A nanobody against a helical face of a Bifidobacterium DNA-binding protein

The most distinctive feature of this site is a phenylalanine held out beside a proline, a greasy patch in otherwise highly charged surroundings. The target is a DNA-binding protein from Bifidobacterium, possibly one domain of it, and the binder is a nanobody. Every structure here, and every verdict on binding, is computed; nothing has been measured. Residues are numbered straight along each chain, not by an antibody scheme.

Target sequence: MATDMLPKYVRDISDRLDVLADTVRDVFDTIYVNEEEAMRFLGVGRDFFRRYYKPFCGLKQGNTMTYRKSELLARRERLRSELGGSRAVDSE
Starting nanobody: EVQLQASGGGLVQAGGSLRLSCAASRSIFNVKYNGWYRQAPGKQRELVASITRYGNTYYPDSVKGRFAISRDNAENTVYLQMNSLKPEDTAVYYCNTYKGGSRSFWGQGTQVTVSS

This is the structural model for those sequences.
């Protein structure tokens, strides 16, 4: 009974710590005000950004999308893992 | 470890609608993004919808206006509403949840077949 609940407590605590870490990171993060600034930071072309980054990152504010630096970097790391398994995709 | 169960596929006539569901075994409240992908025979897997942790959605032009992704945090479920279906939409559809780092999880596919 109690022993069966211990892994759940650990997972619940871990989930809550993830939320807290994300919140702290968001407060100190750099925000790029449009996709062109995000593209410049990443060093990628528009088609590559719209195919591989835009579907997974960004916060819509009115008619524009803004991008957090930490989320762009996390996506870049994830993308390298996805493409490294089959070959890196040329950016253009 | 998040287990994803995709369901709701089937055979439908062109012009019809289907709603796919992707039930998660763990909370999806703070995932980074969710996605729906499809793969037709002889083609590469392609993204057809995504939703970020902020609720922003993306669709490629091939499905924009016809497909809608949504999620229900209380039920830990991600949905794909597919309207005005075309034979070209025939594929196996896969759901994906990304929680950050190396934590990426995929559901088993559900077949969608659209007859003319």
């Amino acid at each position: 009974m109690a022993t069966d609940m211990l892994p759940k407590y650990v997972r619940d605590i871990s989930d809550r710590l993830d939320v807290l870490a994300d919140t702290v990171r968001d407060v100190f993060d750099t925000i790029y005000v449009n996709e062109e600034e995000a593209m410049r930071f990443l060093g990628v072309g528009r088609d590559f950004f719209r195919r591989y980054y835009k579907p997974f990152c960004g916060l819509k504010q009115g008619n524009t999308m803004t991008y957090r630096k930490s989320e762009l970097l996390a996506r870049r790391e994830r993308l390298r893992s996805e493409l490294g398994g089959s070959r890196a995709v040329d950016s253009e | 470890e998040v287990q994803l169960q995709a369901s709701g596929g089937g055979l439908v006539q062109a012009g019809g609608s289907l709603r796919l569901s992707c039930a998660a075994s763990r909370s999806i409240f703070n995932v980074k993004y969710n996605g729906w992908y499809r793969q037709a025979p002889g083609k590469q897997r392609e993204l057809v919808a995504s939703i970020t942790r902020y609720g922003n959605t993306y669709y490629p032009d091939s499905v924009k206006g016809r497909f809608a992704i949504s999620r229900d945090n209380a039920e830990n479920t991600v949905y794909l509403q597919m309207n005005s279906l075309k034979p070209e939409d025939t594929a196996v559809y896969y759901c994906n949840t990304y929680k950050g780092g190396s934590r990426s999880f995929w559901g088993q596919g559900t077949q969608v077949t659209v007859s003319s």

The phenylalanine is the target's F56, next to P55. On one side runs a helix lined with acids, D15, D18, D22 and D26; on the other, a helix mixes acids and bases, E71, E77, R75 and R78. In the starting design, the binder's first loop (CDR1) lies along the acidic helix, with R26 pairing with D15 and K32 with D22. The second loop (CDR2) covers P55 and F56 and sends R53 toward D22, D26 and E71. The third (CDR3) places Y98 against R78.

The first mutant is N30S/Y54L. In the starting design, N30 in CDR1 rests on the target's V19, while Y54 in CDR2 lies against L59 and E71 and hydrogen-bonds to R68 and E71. What is modeled in this case is a pair of smaller side chains, and it is predicted to impair binding to the target. The model gives no reliable placement for either new residue, so the contacts cannot say why. The starting design remains the running best.

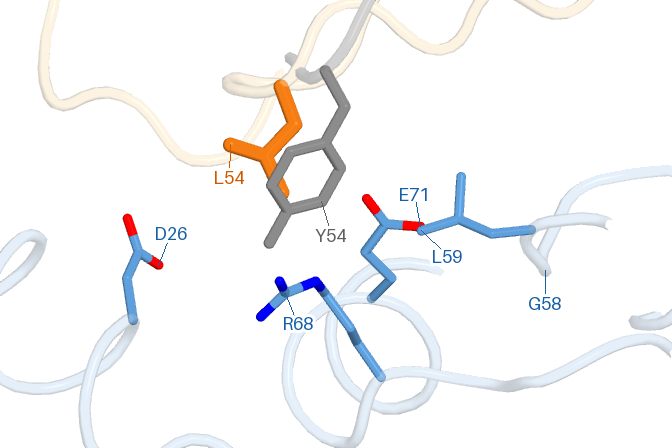
Y54L in close-up, with the old side chain in gray, the new one in orange and target residues, including L59, R68 and E71, in blue. These views use one predicted model apiece and draw its polar contacts as dashes; some don't hold up in repeat predictions, and the text doesn't count them.

The next mutant is N30S/Y98W. N30 again starts on V19, and Y98 in CDR3 on R78. Here is what the pair does to this binder: it raises the predicted affinity. S30 now hydrogen-bonds to D22 and to the backbone of D18, while W98 spreads over A74, E77 and R78. The binder also shifts on the target, giving up K32's salt bridge with D22. The larger aromatic surface of tryptophan probably helps, though the two changes are not separated. Both are carried forward.

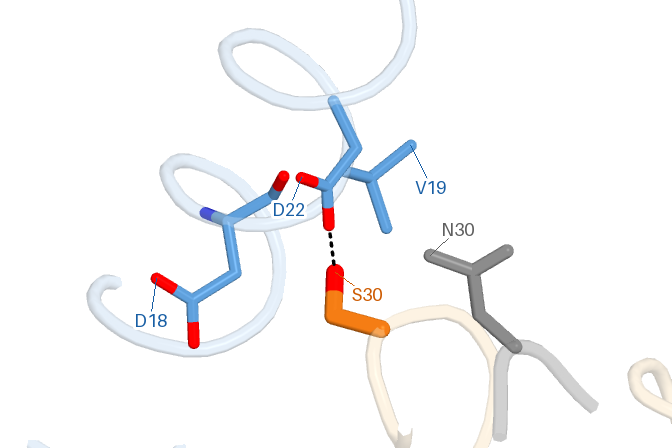
N30S beside the target's D18, V19 and D22.

R26E/Y58K changes two binder residues far apart: R26 in CDR1, which packs on R11 and pairs with D15, and Y58 in CDR2, which covers P55 and F56. Taken together, these substitutions may well bind the target far less tightly than the running best, by prediction. Neither new side chain is placed with confidence. A likely reason is charge, since a glutamate at 26 would face D15 with the wrong sign. The running best is unchanged.

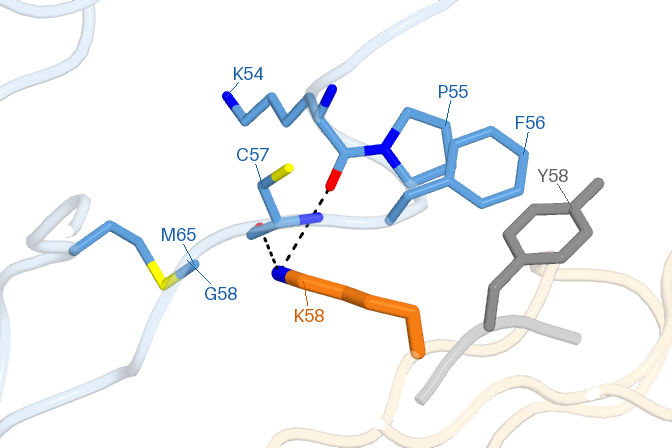
Y58K near the target's P55 and F56.

T52S is a single substitution in CDR2. T52 packs on the target's E71 and hydrogen-bonds to it. What is modeled in this case is the loss of one methyl group, and it is predicted to enhance binding to the target. S52 keeps the hydrogen bond but not the packing, and neighboring N56 moves its packing from E71 to C57. The contacts do not clearly explain the gain; perhaps the smaller residue simply fits more easily. S52 is carried forward.

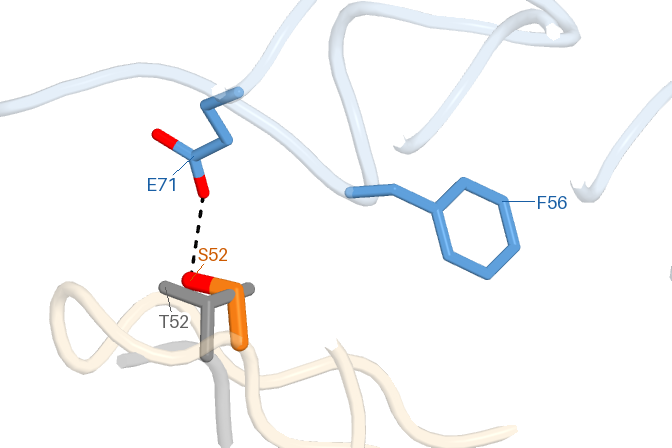
T52S with the target's F56 and E71.

The mutant Y33E/R53H/Y54L alters three binder residues. Y33 hydrogen-bonds to the backbone of F56 and packs on A74, R75 and R78; R53 packs on D22 and pairs with D26; Y54 hydrogen-bonds to D26 and packs on R68 and E71. Here is what the trio does to this binder: it lowers the predicted affinity by a wide margin. E33 gains a salt bridge with R78, H53 keeps only a hydrogen bond to D26, and L54 still packs on R68 and E71. Histidine's weaker positive charge may be part of the cost, but the three effects cannot be separated. The running best stands.

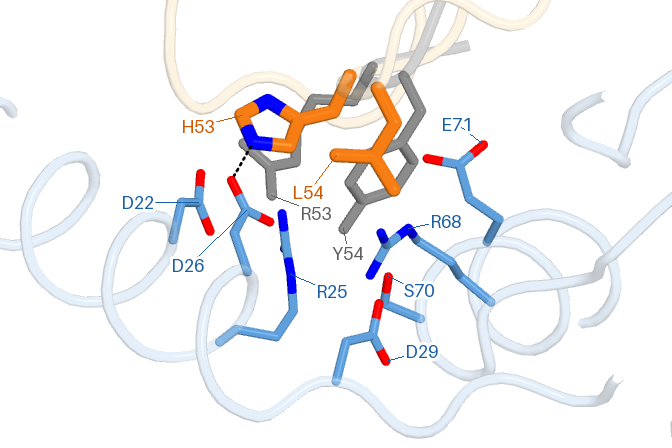
Y54L and R53H near the target's D22, D26, R68 and E71.

N34A/Y54L/S104D follows. N34 in CDR1 and S104 in CDR3 have no steady contact with the target, while Y54 has those just described. Taken together, the three substitutions may well bind the target more tightly than the running best, by prediction. A34 still touches nothing, L54 packs on L59, R68 and E71, and D104 forms a salt bridge with R78. That new pairing of opposite charges is the likeliest contributor, though no single change is isolated. All three are carried forward.

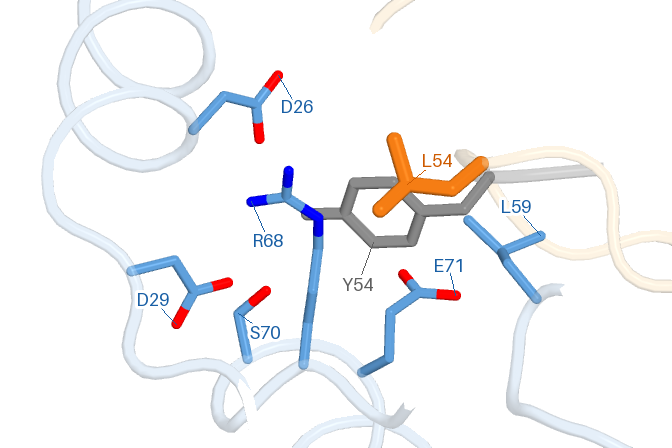
Y54L with the target's L59, R68 and E71.

G100Y/G101K fills out the tip of CDR3. G100 makes only slight contact with the target's E77, and G101 hydrogen-bonds to E77 through its own backbone. What is modeled in this case is a bulkier loop, and it is predicted to impair binding to the target. Y100 packs on L73, A74 and E77, and K101 keeps the backbone bond, but S52 loses its hydrogen bond to E71. The added contacts do not explain the decline. Both glycines stay in the running best.

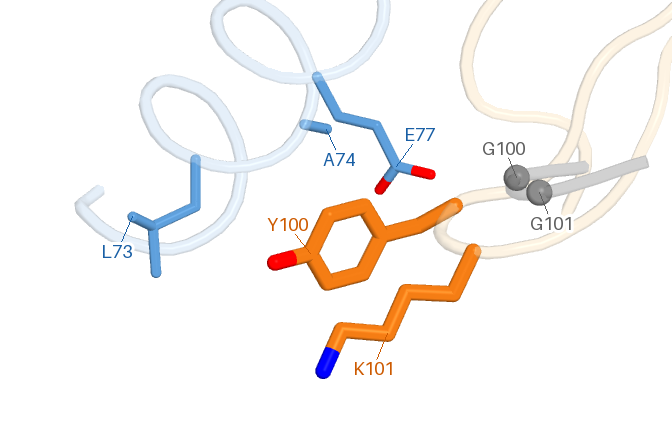
G100Y and G101K near the target's L73, A74 and E77.

R26K tests one CDR1 position by itself. R26 packs on R11 and forms a salt bridge with D15. Here is what the substitution does to this binder: it lowers the predicted affinity by a wide margin. K26 makes no steady contact with the target. Since lysine is also positively charged, charge alone is evidently not enough; arginine's broader head group, able to form more hydrogen bonds, probably matters. R26 stays.

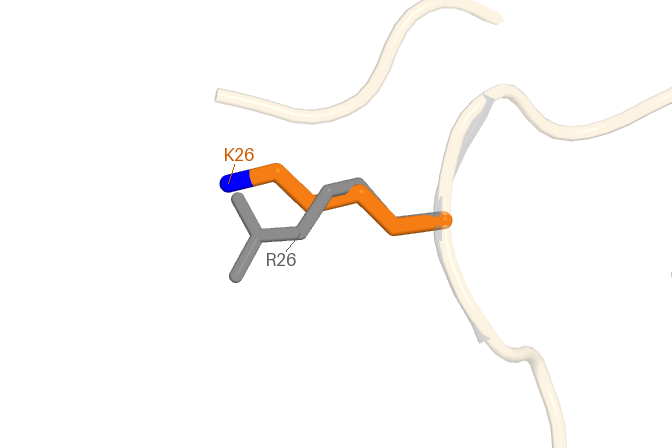
R26K, with the old binder laid onto the new pose and no target residue close enough to draw.

Y33E/G100K pairs a CDR1 change with one in CDR3. Y33 packs on F56, A74 and R75 and hydrogen-bonds to the backbone of F56; G100 barely reaches E77. Taken together, the substitutions may well bind the target less tightly than the running best, by prediction. E33 pairs with R78 but sits near the like-charged E82, and K100 pairs with E77. New salt bridges apparently do not repay the lost aromatic contact with F56. Neither change is kept.

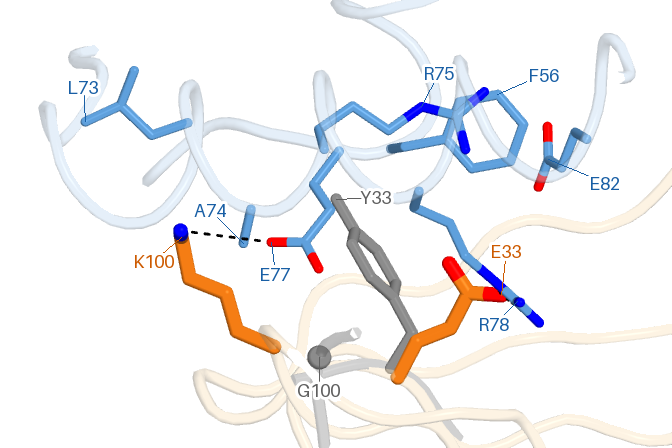
Y33E and G100K near the target's F56, E77, R78 and E82.

W98Y/D104S reworks two CDR3 residues that meet the target's R78. W98 also packs on A74 and E77, while D104 holds R78 by a salt bridge. What is modeled in this case is a smaller aromatic and an uncharged neighbor, and it is predicted to impair binding to the target severely. Y98 keeps A74 and E77 but loses R78, S104 touches nothing steadily, and the binder shifts, costing R26 its packing on R11. The weaker hold on R78 is a plausible cause. The running best is unchanged.

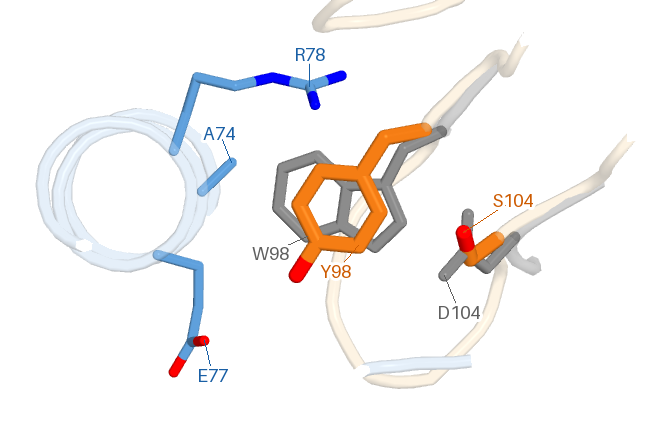
W98Y and D104S near the target's A74, E77 and R78, with the old binder laid onto the new pose.

F29L/N56D joins a CDR1 change to one in CDR2. F29 packs on V19; N56 packs on F56 and C57 and hydrogen-bonds to the backbone of G58. Here is what the pair does to this binder: it lowers the predicted affinity by a wide margin. L29 still packs on V19, but D56 barely meets its old partners. The lost hydrogen bond to G58 probably contributes, as aspartate lacks asparagine's neutral amide. Neither change is kept.

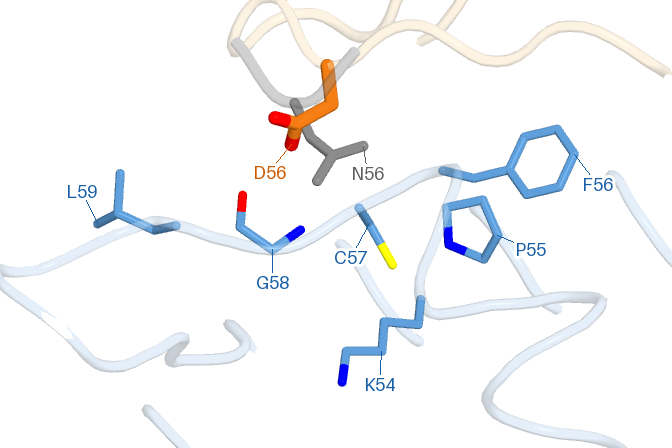
N56D near the target's F56, C57 and G58.

S27T/Y58I comes next. S27 in CDR1 packs on D15 and hydrogen-bonds to it through its backbone; Y58 in CDR2 packs on P55 and F56. Taken together, the substitutions may well bind the target far less tightly than the running best, by prediction. T27 keeps the packing but not the backbone bond, and I58 still covers P55 and F56. Isoleucine has no aromatic ring to offer F56, which may matter. The running best stays.

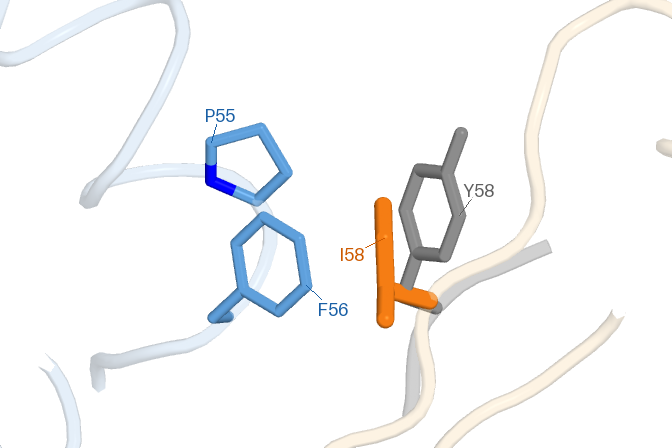
Y58I against the target's P55 and F56.

R53L is a single substitution in CDR2. R53 packs on D22 and forms a salt bridge with D26. What is modeled in this case is a greasy side chain in place of a charged one, and it is predicted to impair binding to the target severely. L53 makes no steady contact, and S30 loses its hydrogen bond to D22. Leucine probably fails because it cannot answer the acids' negative charge. R53 stays.

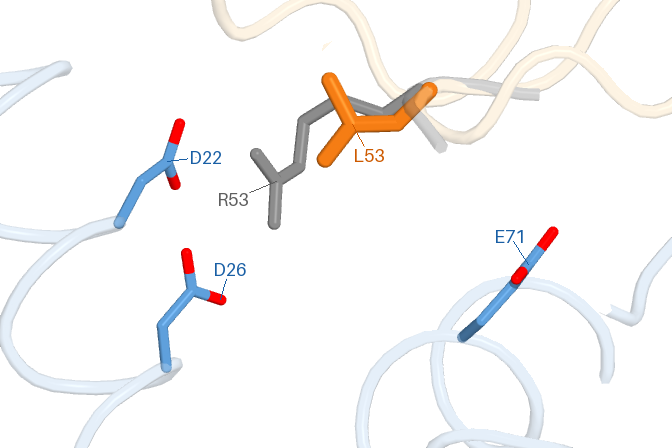
R53L near the target's D22, D26 and E71.

F29I/W98I puts isoleucine at two aromatic positions. F29 packs on V19, and W98 on A74, E77 and R78. Here is what the pair does to this binder: it lowers the predicted affinity by a wide margin. Neither isoleucine is placed reliably. The loss of tryptophan's broad aromatic surface is a reasonable suspect, but the pair does not isolate it. Both aromatics stay.

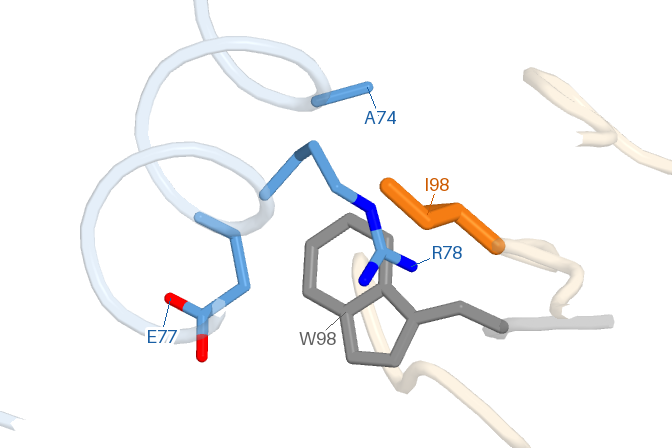
W98I near the target's A74, E77 and R78.

R53V/W98F changes CDR2 and CDR3 together. R53 serves D22 and D26; W98 serves A74, E77 and R78. Taken together, the substitutions may well bind the target far less tightly than the running best, by prediction. V53 only grazes E71, while F98 keeps E77 and R78 but loses A74. The missing positive charge at 53 is again a likely cost. The running best is unchanged.

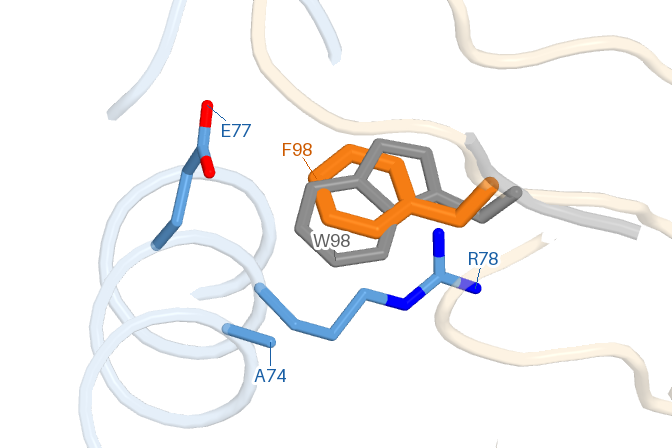
W98F near the target's A74, E77 and R78.

F29L/G101R combines a CDR1 change with one in CDR3. F29 packs on V19, and G101 hydrogen-bonds to E77 through its backbone. What is modeled in this case is a smaller greasy residue and a large basic one, and it is predicted to enhance binding to the target. L29 still packs on V19, and R101 keeps the backbone bond. Elsewhere, R53 adds a salt bridge with D22 and L47 packs on F56, while S52 loses its hydrogen bond to E71. R53's extra pairing may help, but the share of each substitution is unknown. Both are carried forward.

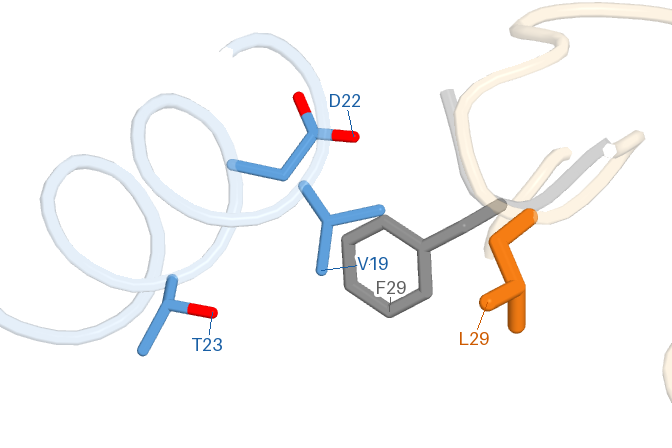
F29L near the target's V19 and D22.

W98F now stands alone. W98 packs on A74, E77 and R78. Here is what the substitution does to this binder: it lowers the predicted affinity. F98 gives up A74 and reaches S81, while K32 gains a salt bridge with E77 and Y33 loses its packing on F56. Phenylalanine's smaller aromatic surface is the likely shortfall. W98 stays.

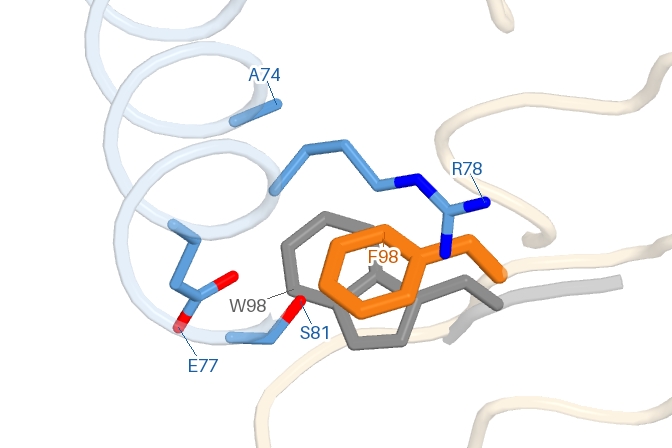
W98F near the target's A74, E77, R78 and S81.

S27D/G100E/R101Y changes three binder residues. S27 packs on D15, G100 barely meets E77, and R101 hydrogen-bonds to E77 through its backbone. Taken together, the substitutions may well bind the target far less tightly than the running best, by prediction. E100 pairs with R25, but Y101 barely touches E77, and S30 loses its hydrogen bonds to D18, V19 and D22. D27 packs on D15, where two negative charges probably repel. None of the three is kept.

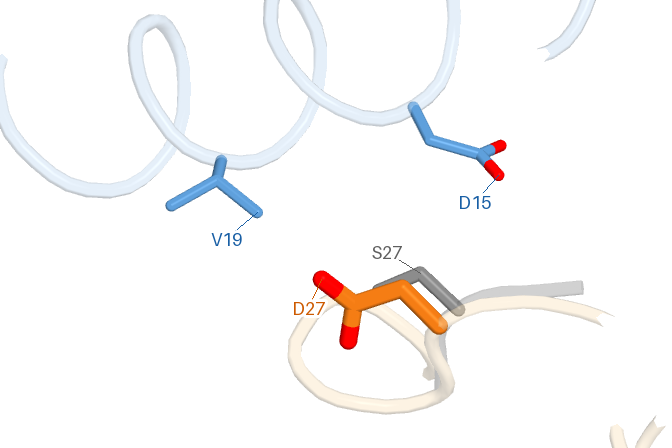
S27D near the target's D15 and V19.

The overall best is therefore the F29L/G101R mutant, which also carries N30S, N34A, T52S, Y54L, Y98W and S104D. It is predicted to bind far better than the starting design.
Final nanobody: EVQLQASGGGLVQAGGSLRLSCAASRSILSVKYAGWYRQAPGKQRELVASISRLGNTYYPDSVKGRFAISRDNAENTVYLQMNSLKPEDTAVYYCNTWKGRSRDFWGQGTQVTVSS

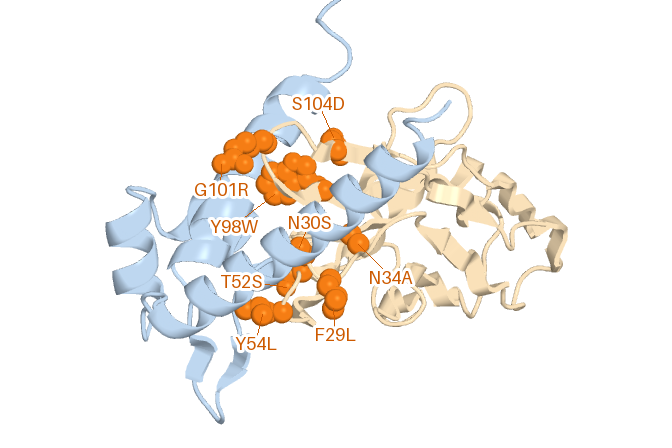
The whole final complex, with the target in pale blue, the binder in pale orange and the side chains that differ from the start as orange spheres.

What this target wants, as far as the predictions favor anything, is positive charge against its acidic helix and aromatic surface against F56 and the helix bearing R78. The firmest lessons come from single substitutions. Position 26 favors arginine, not merely a positive charge, beside R11 and D15. Position 53 favors arginine facing D22 and D26; leucine fails alone, and histidine and valine fare badly in combinations. Position 98 favors tryptophan over phenylalanine, with tyrosine and isoleucine also faring badly in combinations. Serine at 52 is favored over threonine.

Other lessons are less certain because changes came together. Keep tyrosine at 33 and 58 near F56, asparagine at 56 for the backbone of G58, and serine at 27 beside D15. Aspartate at 104 is a promising partner for R78. Leucine at 54 appears in both better and worse mutants, so its value depends on its company or remains hidden by it; the same holds for leucine at 29. Glycine at 100 is the cautious choice, since tyrosine, lysine and glutamate all appear only in weaker mutants, whereas 101 tolerates arginine. Above all, avoid removing positive charge opposite the acidic helix, and do not assume that a new salt bridge or a larger contact will pay for a lost one.